Mutations in a helical minibinder against a nucleotidyltransferase domain

Target, a nucleotidyltransferase domain-containing protein from Candidatus Acidulodesulfobacterales: MKSLKTLNLKDNEVQAITELKKRILQLYPDAAIVLFGSKARGDFNKDSDIDLLILLDAAVNSKVESNIISNALSNVYLKYPDNVFNILIKNENEWNHYKGNPFLKENINKEGIYI

Starting binder, 89 residues: NYEEMLDLLDETKEYLEELEKKTDDKELKKVIEAMSELADEMIDFVEEYMDEEEDEEDEEIVDDYEREVVRFQRRIARLRKRAKRRLRQ

Predicted starting complex, target first:
């Protein structure tokens, strides 16, 4: 929470991210949430999307994704409808050994902010 | 539920039609029209799911519906940001 407030985000954005984090932790108490992309770098315009990586201890399958979509993300859109989220959901161990797009992995490691 | 979603979409379309009449800004009118068209697409989508009452018990079909709702919410959020940007100017 302290890191989120130091990012010079709009109040509405802070509120939306805070609500999303709260709902995700209610579903997955051990989840880690990492802000990345332009809002983490500070090189955003006011219309930039909110890019989040959600790291879970459990395996990530379609049921886990649906649970986050239905019981967290949708509710946040209802309450804070002016925010656009891009969500990446990964198992933490798989993310640590991620061999896919090396630029994506490297960028998140450099700029990611645990919130 | 589906019926509440349709009521919300109908109310949204009525509001958008009134808002469009109150502005001469061509770019704002385009954004309002895009939101109205998106609402029409979502109405059609919701109505298809209402015709399949047995589908409400199918976990995969309910999951597909909710994914499309969030996709709609995301698309409408982007258009709302464009509209607010025009109003600030």
């Amino acid at each position: 929470m302290k890191s989120l407030k130091t990012l010079n985000l709009k109040d509405n954005e802070v509120q939306a991210i805070t609500e999303l984090k709260k709902r995700i932790l209610q579903l997955y108490p051990d989840a880690a949430i990492v802000l990345f992309g332009s809002k983490a770098r500070g090189d955003f315009n006011k219309d930039s999307d909110i890019d989040l990586l959600i790291l879970l201890d459990a395996a990530v399958n379609s049921k886990v994704e649906s649970n986050i979509i239905s019981n967290a993300l949708s509710n946040v859109y209802l309450k804070y409808p002016d925010n656009v989220f891009n969500i990446l959901i990964k198992n933490e161990n798989e993310w640590n050994h991620y061999k896919g797009n090396p630029f994506l992995k490297e960028n998140i490691n450099k700029e990611g902010i645990y919130i | 539920n589906y019926e509440e979603m349709l009521d919300l979409l109908d109310e949204t379309k009525e509001y958008l039609e009134e808002l469009e009449k109150k502005t001469d800004d061509k770019e704002l009118k385009k954004v309002i029209e895009a939101m109205s068209e998106l609402a029409d697409e979502m109405i059609d989508f919701v109505e298809e799911y209402m015709d399949e009452e047995e589908d409400e018990e199918d976990e995969e079909i309910v999951d597909d519906y909710e994914r499309e709702v969030v996709r709609f919410q995301r698309r409408i959020a982007r258009l709302r940001k464009r509209a607010k940007r025009r109003l600030r100017q």

The site combined a target helix (K63, E65, S66, I69, S70, L73, S74, Y77), a strand (V84, F85, N86) and acidic loops (D47, D49, D82). The starting binder laid its third helix across these, with V70 against the target helix and a run of arginines and lysines facing the aspartates. Every structure and binding effect described here was computed, not measured. All mutations were in the binder, and each variant was built on and compared with the baseline, the best design up to that point.

1. R78->W replaced an arginine that formed a salt bridge with target D49 and lay against target V84. Upon this mutation, the complex was predicted to form far less readily. The variant had no reliable placement on the target. Tryptophan cannot pair with an aspartate, so the lost charge, perhaps together with the bulky ring, was the likely cause.

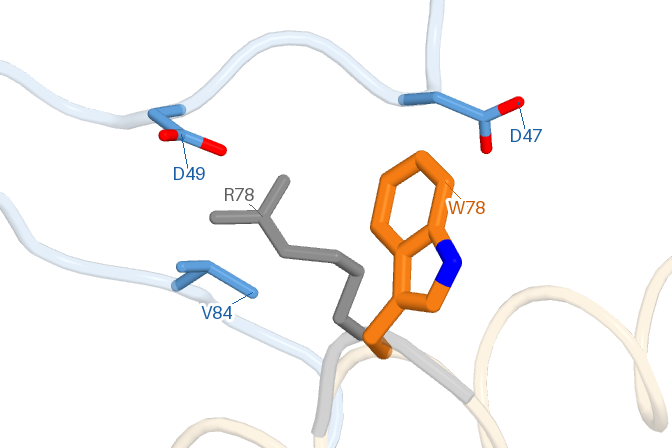
R78->W beside target D47, D49 and V84, with the old side chain in gray, the new one in orange and target residues in blue. Here and below, any dashes link polar atoms that lie close in one sampled model; the description keeps to bonds found in a majority of the models.

2. E66->D/V70->M/K84->E changed three contacts on helix 3. E66 had hydrogen-bonded to target S70, V70 had nestled among target I69, L73, S74 and Y77, and K84 had paired with target D82. Carrying these mutations, the binder was greatly impaired in predicted binding, and its position was uncertain. A glutamate facing D82 would turn attraction into repulsion, though the shorter acid or longer methionine could also have been responsible.

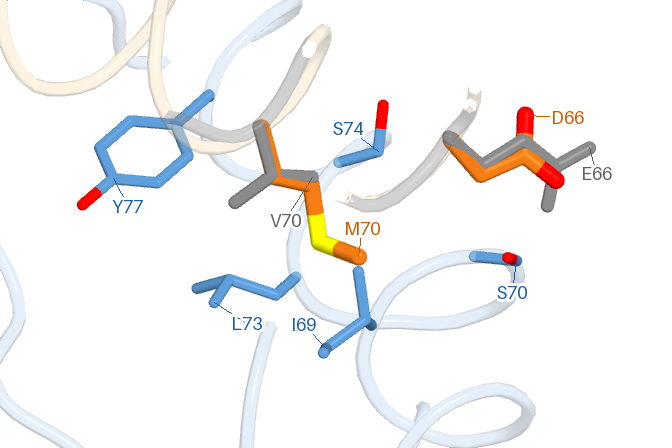
V70->M and E66->D with target I69, S70, L73, S74 and Y77.

3. K81->Q altered a lysine that lay against target D47 and D82 and hydrogen-bonded to the backbone of D47 and S48. The mutation seemed to help modelled binding. Glutamine stayed against D47 and made its hydrogen bond to the D82 backbone instead, while binder E66 settled against target S70. The lysine had shown no salt bridge despite its acidic neighbors, so a neutral amide may have served this backbone-lined spot without the cost of partly burying a charge. Q81 entered the baseline.

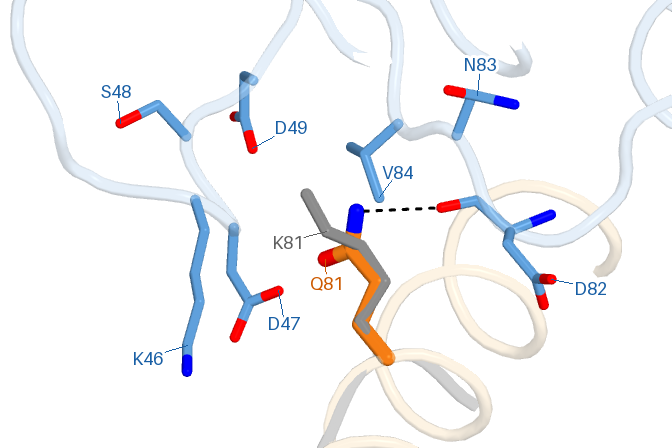
K81->Q among target D47, S48, D49, D82, N83 and V84.

4. Q73->E/R85->P changed a glutamine that rested on target Y77 and hydrogen-bonded to the side chain and backbone of target S74, plus an arginine paired with target D47. With these mutations, the computed complex formed much less readily, and no dependable arrangement emerged. Glutamate cannot donate hydrogen bonds as glutamine does, while proline removes the positive charge and tends to disrupt a helix. Either could have explained the result.

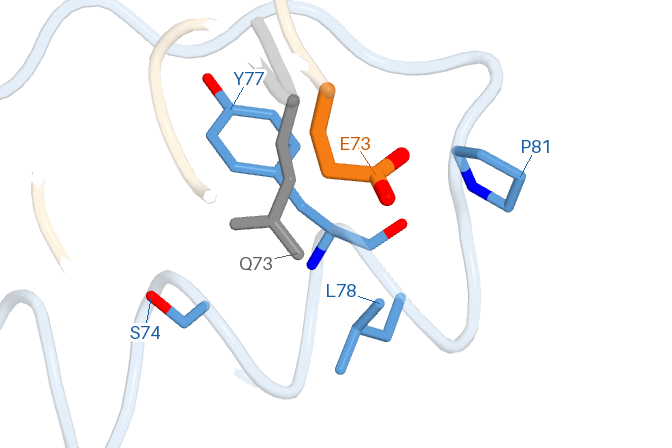
Q73->E near target S74, Y77, L78 and P81.

5. V70->A/K84->R/R85->L affected the valine on the target's hydrophobic patch and the partners of target D82 and D47, respectively. Relative to the baseline, predicted binding was severely impaired. The binder could not be placed with any certainty. Alanine probably left a gap against target I69 and L73, and leucine could not pair with D47. Arginine at 84 kept the charge and was the least obvious suspect.

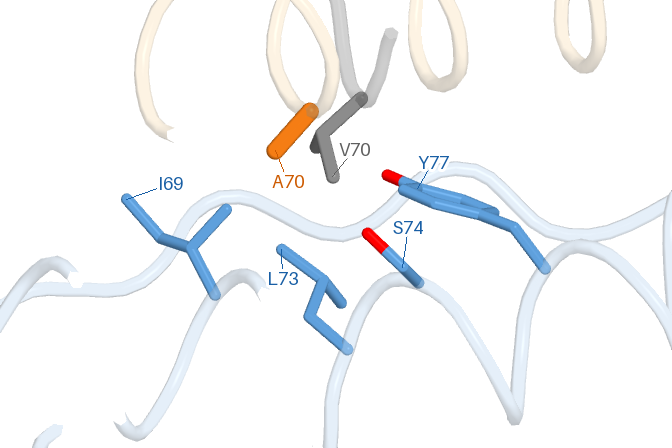
V70->A facing target I69, L73, S74 and Y77.

6. E66->D/V69->A/Q81->N shortened three side chains. E66 had leaned on target S70, V69 had only grazed target S74, and Q81 had touched target D47 and bonded to the D82 backbone. The set seemed to hurt computed binding badly, leaving the docking unresolved. Aspartate and asparagine keep the original functional groups, but have less reach and are less favorable in helices. Both were plausible costs, though neither was isolated.

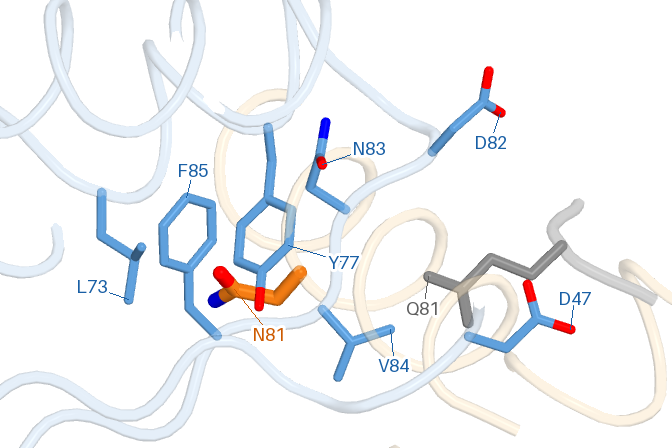
Q81->N with target D47, Y77, D82, N83 and V84.

7. D63->N/Q73->F/R85->K replaced an aspartate touching target S66, the glutamine bonded to target S74, and the arginine paired with target D47. Upon these mutations, the complex was expected to form far less readily. No trustworthy binding geometry was found. Phenylalanine was the most drastic change, since its ring could make neither the side-chain nor the backbone hydrogen bond to S74, but the two milder mutations could not be cleared.

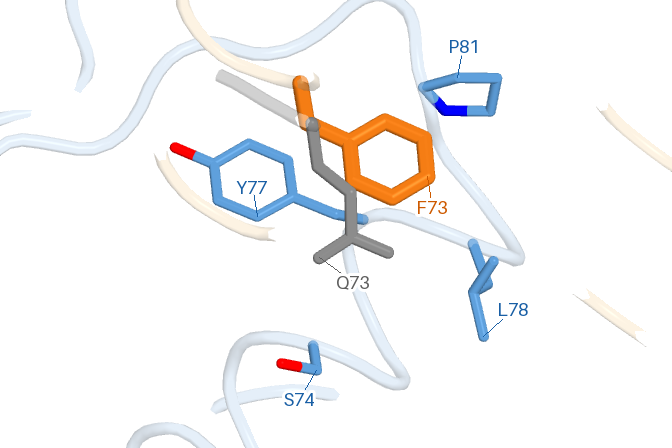
Q73->F near target S74, Y77, L78 and P81.

8. D24->K/Q81->K changed a loop residue with no lasting target contact, along with the glutamine that touched target D47 and bonded to the D82 backbone. Carrying this pair, the binder was impaired in modelled binding. K24 stayed off the interface, and K81 returned to the backbone of target D47 and S48. This agreed with the preference for glutamine in variant 3, although an indirect effect of K24 remained possible.

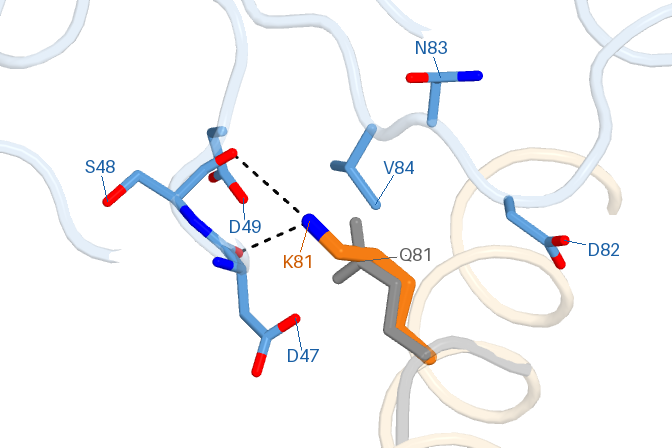
Q81->K among target D47, S48, D49 and D82.

9. D63->Y/R74->W/R78->L replaced the aspartate beside target S66 and two central arginines. R74 had paired with target D49, rested on Y77 and V84, and hydrogen-bonded to N86 and the F85 backbone. R78 had contacted target D49 and V84. The combination seemed very harmful to predicted binding, and the modelled placement was unreliable. Removing both positive charges near D49 was a likely reason, consistent with variant 1.

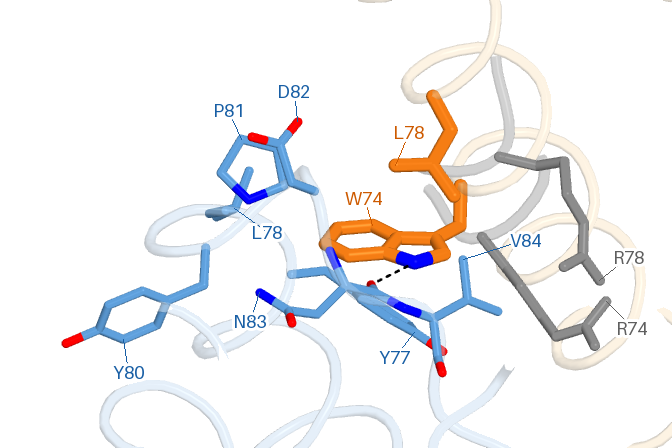
R74->W and R78->L with target Y77, P81, D82, N83 and V84.

10. E14->A/D63->L changed a helix 1 glutamate with no lasting target contact and the aspartate touching target S66. With these mutations, the complex was predicted to form more readily. A14 remained off the interface, while L63 spread across target S62, E65 and S66. Binder E66 gained a hydrogen bond to target S66, whereas binder R67 lost its contacts with target S66 and I69, and binder V70 lost target Y77. Leucine probably covered the surface better and removed a negative charge near target E65, though its effect was not separated from that of A14. Both mutations were carried forward.

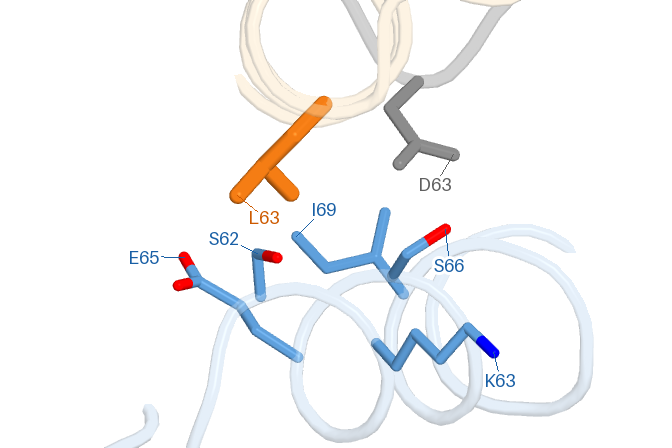
D63->L against target S62, K63, E65, S66 and I69.

11. E59->A/Q81->K/K84->R altered a glutamate touching target K63, the glutamine between target D47 and D82, and the lysine paired with D82. In relation to the baseline, the variant was impaired in computed binding. A59 lost touch with the target, K81 bonded to the D47 backbone rather than that of D82, and R84 kept the salt bridge. Binder R80 also came to rest against D82. Lysine at 81 was again a likely liability, and losing the acid near target K63 may have added to it.

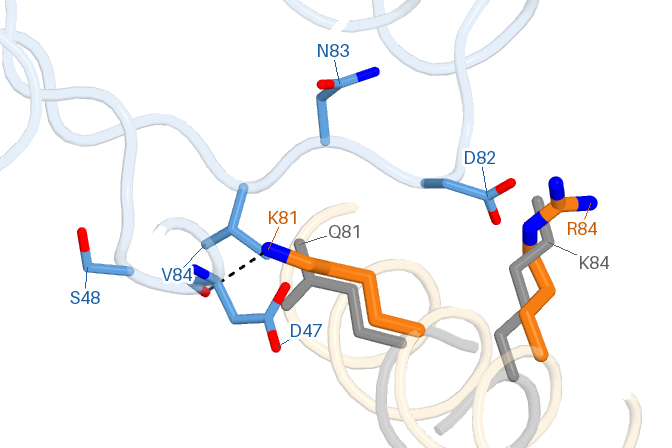
Q81->K and K84->R with target D47, S48 and D82.

12. L8->F/D58->S/R74->K changed a helix 1 leucine and a loop aspartate, neither in steady contact with the target, and an arginine that by then rested on target Y77 and V84. The set seemed to help predicted binding. F8 reached target L78 and P81, and binder M5 also met L78. K74 gave up Y77, kept V84 and hydrogen-bonded to target N86, while S58 stayed clear. Recruiting helix 1 to a hydrophobic patch was an attractive explanation, but the lysine or serine might have contributed. All three joined the baseline.

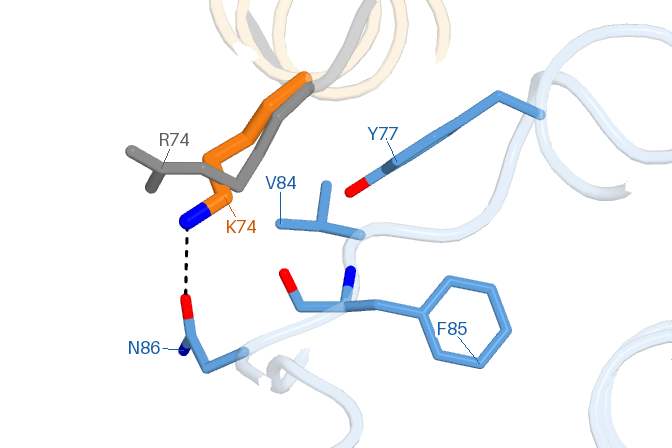
R74->K with target Y77, V84, F85 and N86.

13. A77->L enlarged an alanine that only brushed target Y77 and the stretch from P81 to V84. Upon this mutation, the modelled complex formed much less readily. The binder adopted a different pose, with L77 against target L73 and Y77. The light contacts of the alanine had probably marked a tight space, and leucine apparently could not fit without displacing the helix.

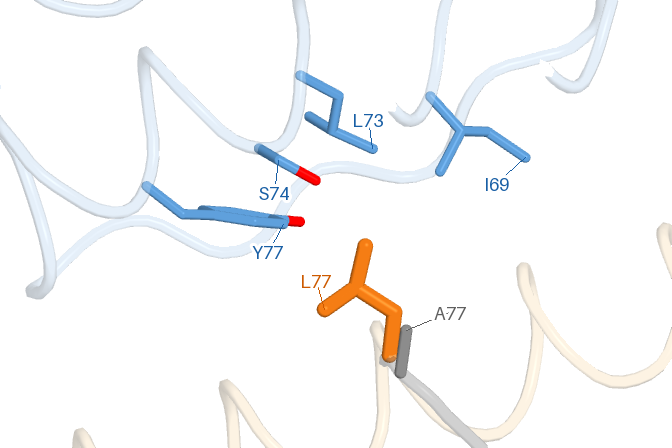
A77->L with target I69, L73, S74 and Y77.

14. M5->V/E59->D/R80->L changed the methionine on target L78, a glutamate skimming target S62 and K63, and an arginine that lay on target P81 and paired with D82. Carrying these mutations, the binder was expected to bind less well. V5 still touched L78, D59 only skimmed S62, and L80 lay against P81 and D82 without a salt bridge. Binder E66 traded packing for a hydrogen bond at target S70, binder A77 met D82, and binder V70 lost target I69. The missing charge pair was a plausible cause among several.

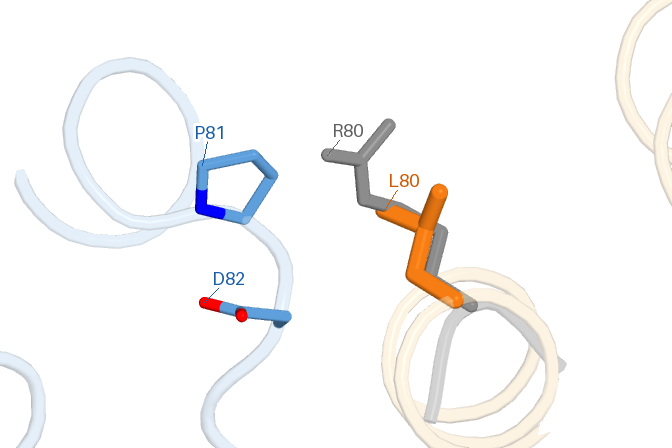
R80->L beside target P81 and D82.

15. K74->N/R80->L/R88->A replaced the lysine contacting target V84 and N86, the arginine on target P81 and D82, and an arginine close to the like charge of target K10. The combination seemed to hurt computed binding greatly. N74 kept V84 and bonded to target Y77 and the F85 backbone instead of N86. L80 made no salt bridge, and A88 had no steady contact. Binder E66 and V70 gained contacts on the target helix, but binder M5 and F8 left the target's L78/P81 patch. The shorter N74 may have shifted the binder, and any relief of repulsion at 88 was evidently outweighed.

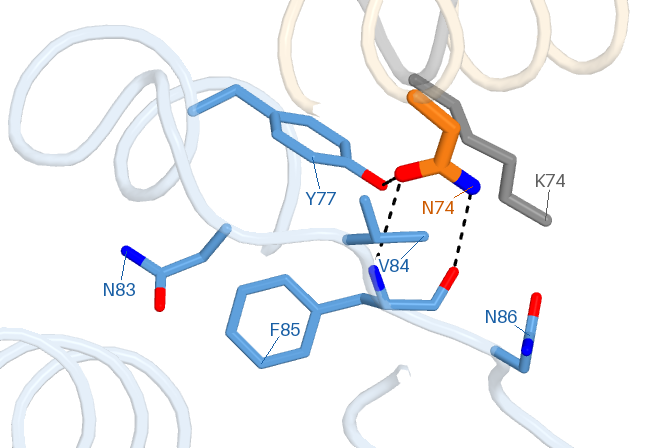
K74->N with target Y77, V84, F85 and N86.

16. E66->A/R80->L removed a glutamate that touched target S70 and hydrogen-bonded to target S66, plus the arginine paired with target D82. With this pair, the complex was predicted to form less readily. A66 touched target S66 and I69, L80 lay on target P81 and D82, and binder A77 also met D82. Nonpolar contact apparently did not repay the lost polar interactions. Every variant with L80 had fallen short, though none carried it alone.

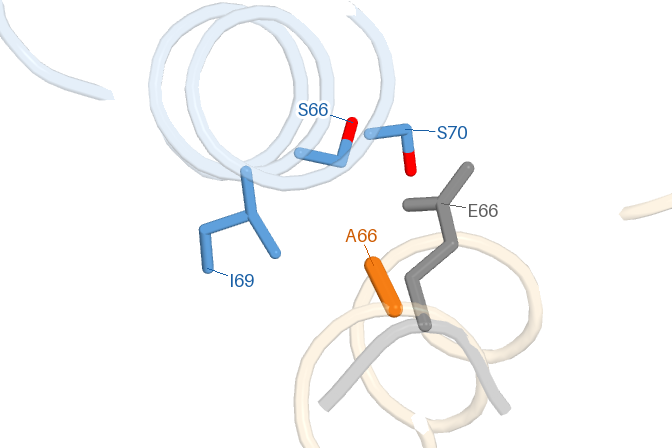
E66->A facing target S66, I69 and S70.

17. L63->N/K74->A/R78->F changed the leucine on target S62, E65 and S66, the lysine on target V84 and N86, and the arginine on target D49 and V84. Against the baseline, predicted binding was drastically impaired, and the binder found no convincing position. An aromatic residue at 78 again removed the partner of D49, and the other two mutations probably cost packing and the N86 hydrogen bond.

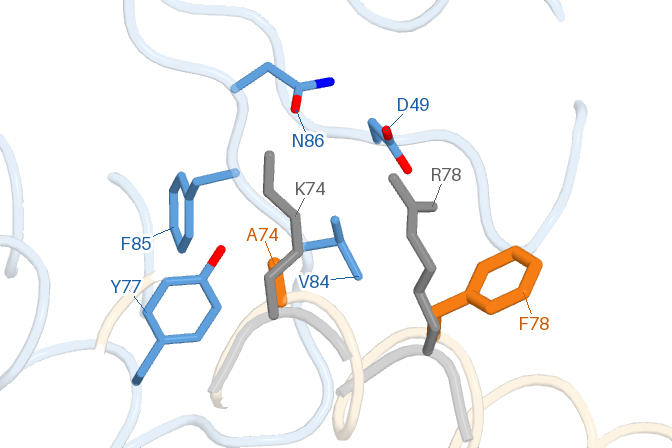
K74->A and R78->F with target D49, Y77, V84, F85 and N86.

The best design was variant 12, which differed from the start by L8->F/E14->A/D58->S/D63->L/R74->K/K81->Q. Its predicted binding was far better than that of the starting binder, and its interface was modelled with confidence.

Final binder: NYEEMLDFLDETKAYLEELEKKTDDKELKKVIEAMSELADEMIDFVEEYMDEEEDEESEEIVLDYEREVVRFQKRIARLRQRAKRRLRQ

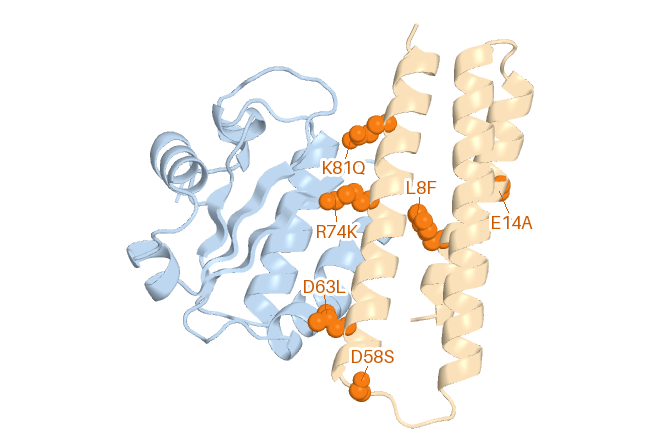
The whole final complex, with the target in pale blue, the binder in pale orange and side chains that differ from the start as orange spheres.

Overall, the predictions favored a binder helix that offered positive charge to the target's acidic loops: R78 to D49, R80 and K84 to D82, and R85 to D47. Between these, binder position 81 did better with a neutral glutamine than with lysine, and position 77 with a small alanine than with leucine. These two preferences and the need for R78 rested on single mutations, while the rest were inferred from combinations and contacts.

Along the target helix, the predictions favored binder L63 over S62, E65 and S66, a compact V70 against I69 and L73, and side chains long enough for polar contacts: E66 to S66, R67 to E65 and Q73 to S74. Binder K74 suited target V84 and N86, and the hydrophobic M5 and F8 covered the target's L78/P81 patch. The changes to avoid, by these predictions, were hydrophobic or acidic replacements for the basic residues facing the aspartates, added bulk at 77, loss of the amide at 73, and proline within the binding helix.